The target is a DUF3630 family protein from Gammaproteobacteria, possibly just one domain of it. Its binding site combines hydrophobic side chains from its helices with nearby strand and loop residues, several charged groups and the C-terminal tail.

Target sequence: MNVIYKDERRENGAVKYHVNGLEDSEFFDTLVAFLVKQYNAEIIMRSDGITSRVWQLKINDEILTLEHQEDIGNCFYSNTPAGDSALMQTIASDLESRLKDVPYE

The starting design, a 72-residue minibinder: QEPGKLYKAFVSFDGDDVYTIEFIPFDEDDDDDELLRRAYFFLAVLVQLFPDDEELRRLYEYVKEVYERRRQ

Every structure and outcome here is computed, and none has been measured.

The binder's strands set V11, F13 and Y19 against a target surface that includes D29, A33 and K37. The binder's first helix and the loop after it cover target L22, F27, F34 and the stretch from R98 to E105. Each design is built on and compared with the reference, the best design so far, which is initially the starting sequence.

Design 1 combines F13Y and V45F, and the predicted effect is strongly negative. In the reference, binder F13 on the first strand rests against target D29, V32, A33, I43 and W55, while binder V45 on the first helix meets target L22, F27 and V102. The variant has no reliable binding mode. An added hydroxyl or a much bulkier side chain could disturb this packing, but the mutations cannot be judged separately.

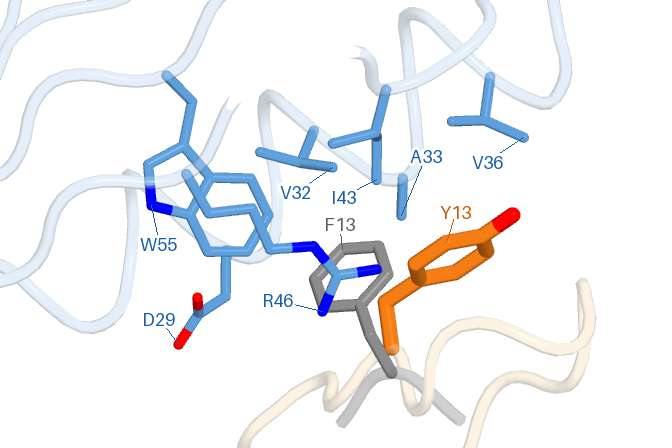
F13Y, with the old side chain gray, the new one orange and target residues, including V32, I43 and W55, blue. In every panel, a dashed line is a polar contact in that particular model; only those that persist from model to model count as bonds in the text.

Design 2, F50A, is far inferior by the score. Binder F50 lies in the loop after the first helix, touching target A33, F34 and K37. With alanine there, the binder cannot be placed with confidence, which suggests that the ring's hydrophobic surface helps anchor the complex.

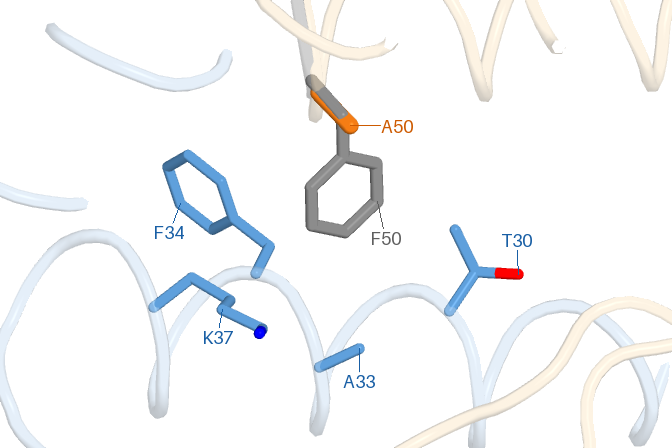
F50A beside target T30, A33, F34 and K37.

Design 3 pairs D17E with L49T and has a large negative predicted effect. Binder D17, in a loop, only grazes target V36 and A41, whereas binder L49 on the first helix nestles against target F34, R98 and L99. No dependable pose emerges. The leucine is the likelier loss, though this pair alone cannot show that.

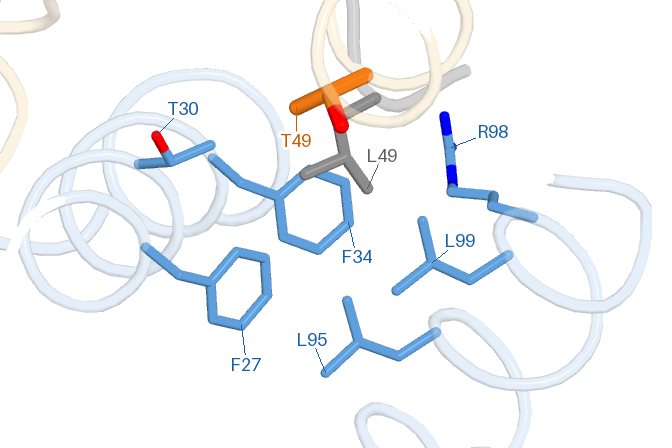
L49T laid onto the reference pose, near target F34, L95, R98 and L99.

With Y19V and L49K, design 4 scores as far inferior. Binder Y19 on the second strand normally lies against target A33 and K37. Valine shortens that reach, while the lysine brings a positive charge to a largely hydrophobic patch beside target R98. Either could explain why the docking becomes uncertain.

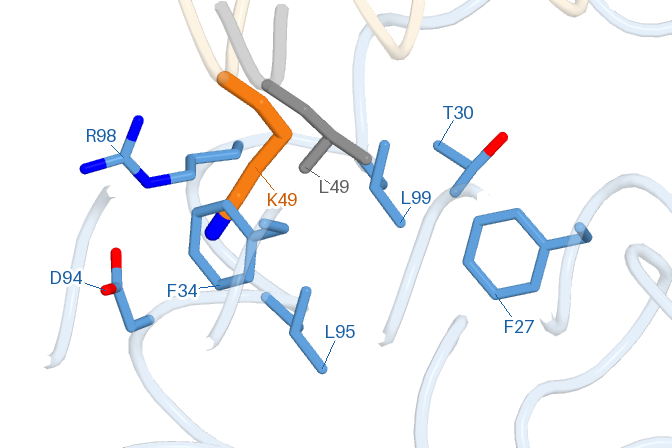
L49K overlaid on the reference pose, with target F34, D94, R98 and L99 among its neighbors.

Design 5 carries R37Q, and the predicted effect is neutral. Binder R37 on the first helix forms a salt bridge with target E105, which glutamine only brushes. Elsewhere, binder D17 gains contact with target E42 and a hydrogen bond to the backbone of target I43. The salt bridge seems dispensable, or these gains offset its loss. The mutation is not kept.

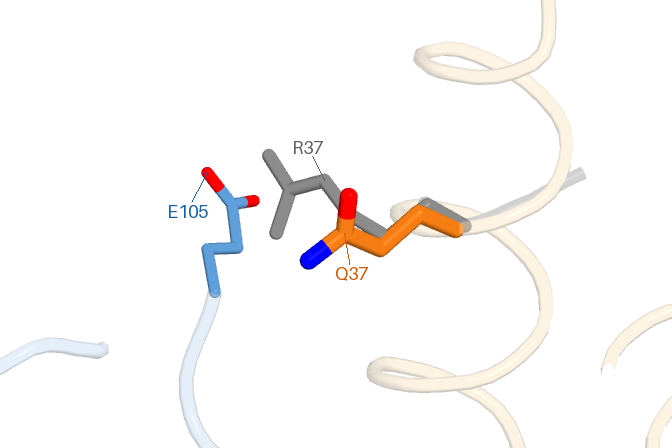
R37Q next to target E105.

Design 6 is L49T alone, and its predicted effect is strongly negative. Again there is no trustworthy pose, so this mutation suffices to produce an outcome like that of design 3. Threonine is shorter, polar and less suited to a helix, and probably cannot fill the space leucine occupies among target F34, R98 and L99.

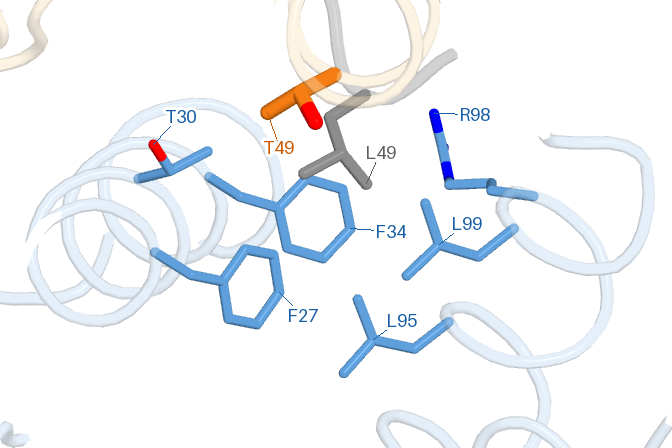
L49T placed on the reference pose, facing target F27, T30, F34 and L99.

Y19E makes design 7 inferior by the score. The binder's tyrosine lies on target A33 and K37, but glutamate finds no lasting contact, and a new contact between binder V11 and target A33 does not compensate. One might expect glutamate to pair with target K37, yet that lysine appears more useful as a surface for a ring to lie on.

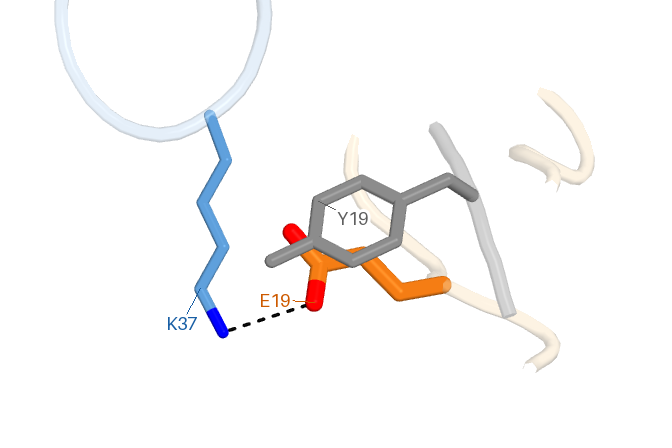
Y19E near target K37, with the old binder laid onto the new pose.

Design 8 introduces L49P and F50I, with a strongly negative predicted effect. Both binder positions that touch target F34 change at once, and no convincing complex results. Proline may distort the end of the helix, and isoleucine lacks phenylalanine's flat face, but their shares are unknown.

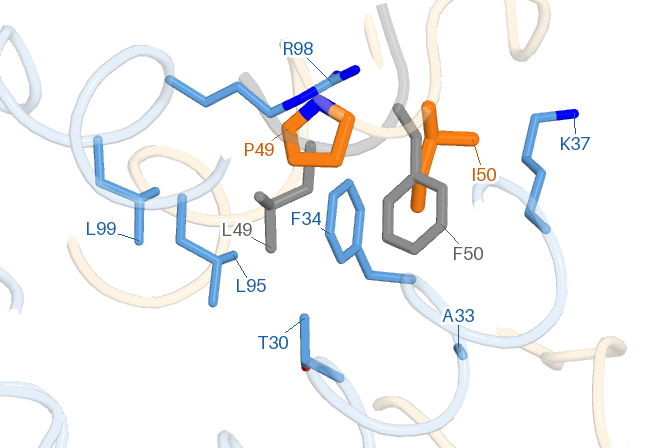
L49P and F50I superimposed on the reference pose, near target A33, F34, K37, R98 and L99.

Design 9, with D16N and F50Y, is far inferior by the score. Binder loop residue D16 lightly touches target I43 and R46, while asparagine holds no steady contact. The new tyrosine keeps target F34 and K37 but loses A33, and binder F13 loses target D29, V32 and A33. Binder F41 and L49 gain interactions with target E105 and R98 respectively, without rescuing the design. The hydroxyl may nudge the binder's sheet off the target helix, although D16N could contribute.

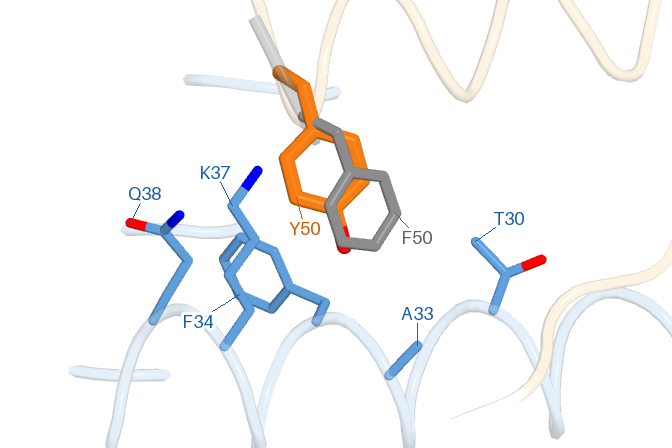
F50Y among target T30, A33, F34, K37 and Q38.

Design 10 carries L49Y, and the predicted effect is strongly negative. Leucine's fit against target F34, R98 and L99 gives way to an unresolved pose. Since both the smaller threonine and the larger tyrosine fare badly, the patch seems to need leucine's shape and nonpolar character.

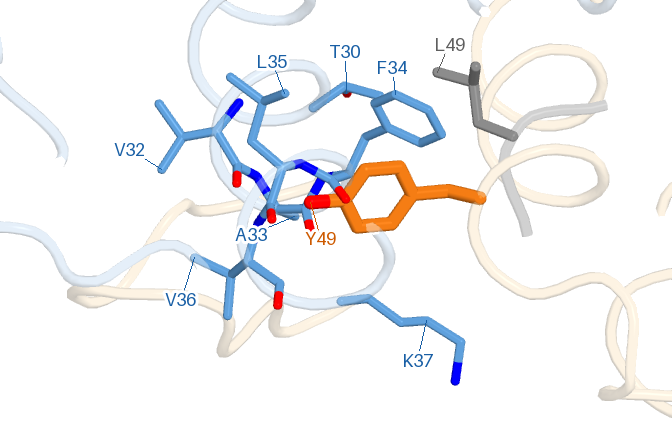
L49Y set onto the reference pose, alongside target T30, A33, F34 and K37.

Design 11, F41K, is superior by the score. Binder F41 on the first helix contacts target L22, V102, P103 and Y104. Lysine instead hydrogen-bonds to the backbone of target G21 and lies against target F27 and E105. Binder F42 also gains target F27, and binder D17 engages target E42 and the I43 backbone. A flexible chain with a charged tip plausibly suits this spot because it can both pack and reach a backbone carbonyl. This design becomes the reference.

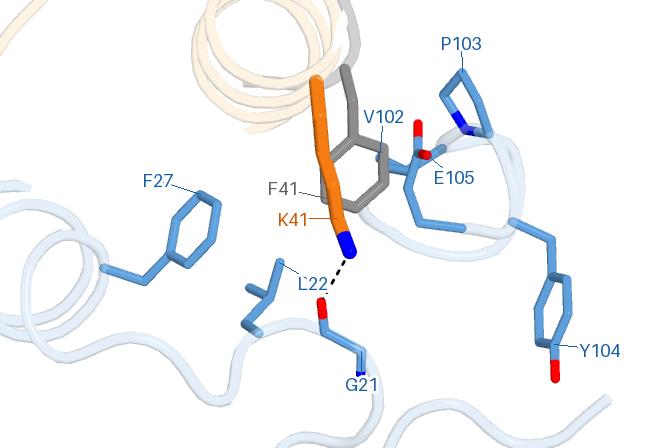
F41K with target G21, L22, F27 and V102 through E105.

Adding V11E and Y67T in design 12 has a large negative predicted effect. Binder V11 on the first strand sits against target D29 and T30, and binder Y67 on the second helix just reaches target E105. Neither replacement keeps a stable contact. The pose shifts, and binder F13 loses target D29, V32 and I43. Repulsion between the new glutamate and target D29 is a reasonable guess, but V11E is not tested alone.

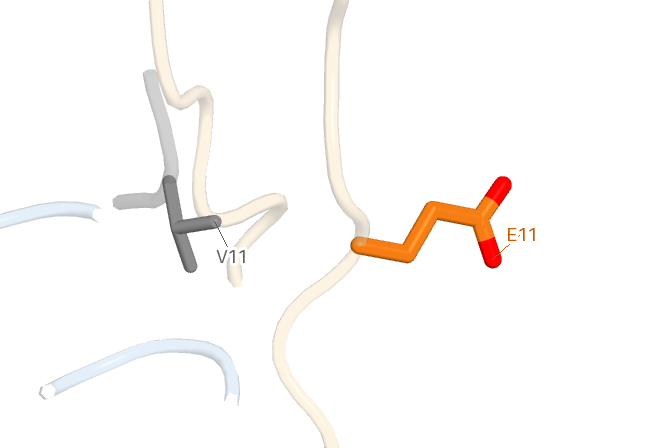
V11E with the old binder laid onto the new pose and no target residue close enough to draw.

Design 13 carries F13L and is inferior by the score. Leucine still touches target V32 and A33 and picks up W55, but gives up D29 and I43. The binder's adjoining loop also loses its hydrogen bonds, from D16 to target R46 and from D17 to target I43. Hydrophobicity alone seems insufficient here, and the ring may help position that loop.

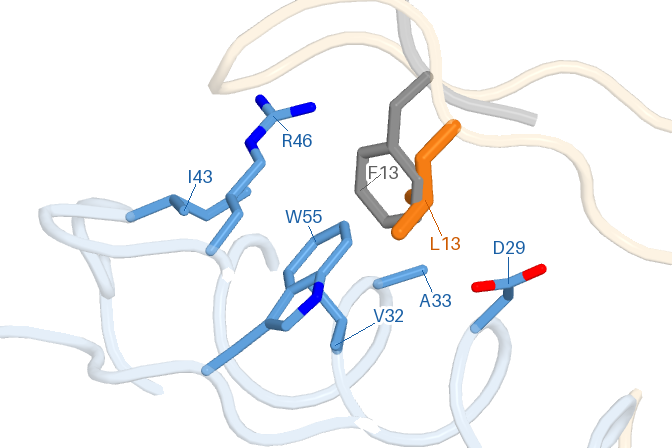
F13L against target D29, V32, A33, I43, R46 and W55.

For design 14, Y19M plus Q48N, the predicted effect is negative. Binder Y19 spans target A33, V36 and K37 in the reference, while methionine retains only A33. On the binder's first helix, N48 touches target V102 as Q48 does. Binder V11, D16 and D17 also lose interactions. The contacts point more toward the missing tyrosine, without clearing Q48N.

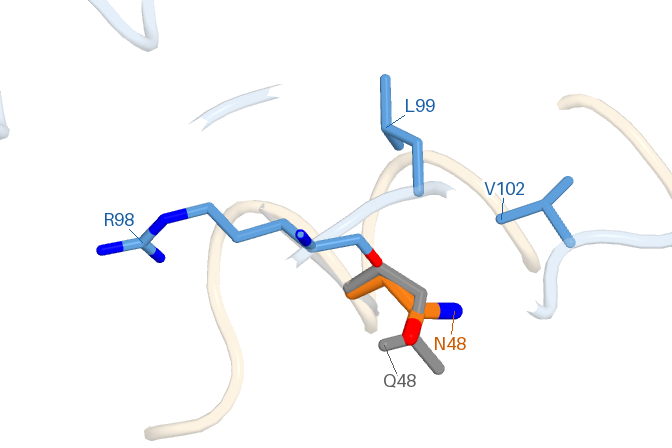
Q48N near target R98, L99 and V102.

Design 15 brings D16T and F42T, and the predicted effect is positive. Binder position 16 hydrogen-bonds to target R46 through its backbone both before and after. On the first helix, binder F42 leans on target E26 and F27, whereas threonine hydrogen-bonds to E26, and binder K41 gains contact with target V102. A small hydroxyl-bearing residue may suit the carboxylate better than a ring does, but neither mutation is isolated. Both pass into the new reference.

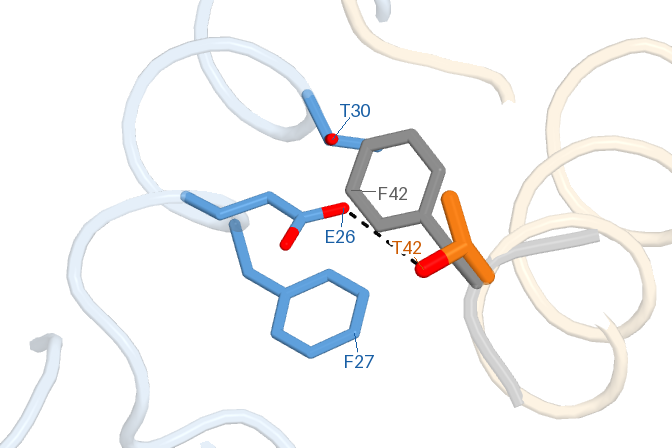
F42T beside target E26, F27 and T30.

Design 16, F13A, is far inferior by the score. The binder's phenylalanine covers target D29, V32, A33, I43 and W55, but alanine reaches only V32. Binder V11, T16 and K41 lose their interactions with target D29, R46 and V102 respectively, and a new salt bridge from binder R38 to target E26 does not make up for it. Together with F13L, this suggests that the cost grows as the side chain shrinks.

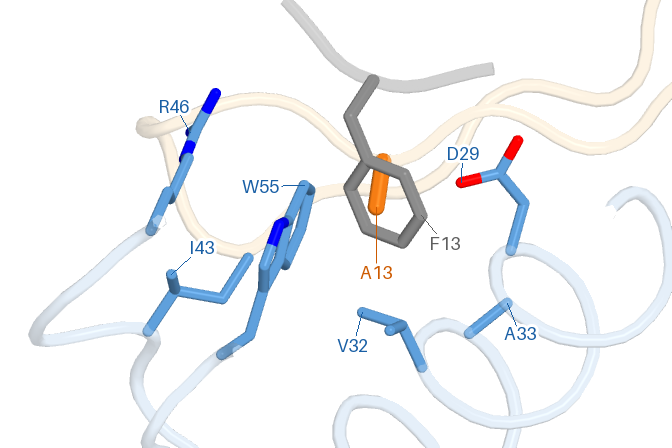
F13A facing target D29, V32, A33, I43, R46 and W55.

The best overall is design 15, carrying D16T, F41K and F42T. It is far superior to the start by the score, and its interface is predicted with confidence.

Its sequence: QEPGKLYKAFVSFDGTDVYTIEFIPFDEDDDDDELLRRAYKTLAVLVQLFPDDEELRRLYEYVKEVYERRRQ

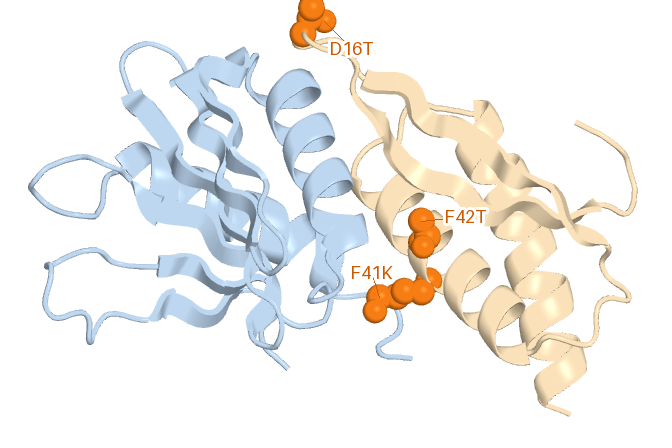
The whole final complex, with the target pale blue, the binder pale orange and side chains that differ from the start as orange spheres.

Against this target, the predictions favor well-fitted hydrophobic anchors: binder F13 over target V32, A33, I43 and W55, binder L49 among target F34, R98 and L99, and binder F50 and Y19 around target A33 and K37. Small nonpolar residues at binder positions 11 and 45 also look worth keeping, although that evidence comes from paired mutations. Around these anchors, the predictions favor polar partners: lysine at binder position 41 for the target G21 backbone and, tested only alongside T16, threonine at 42 for target E26. The starting salt bridge to target E105 appears optional. What they disfavor in the binder is shrinking F13 or F50, making L49 polar or bulkier, and placing an acid at 19. More tentatively, they also argue against an acid at 11 or a hydroxyl on the rings at 13 and 50.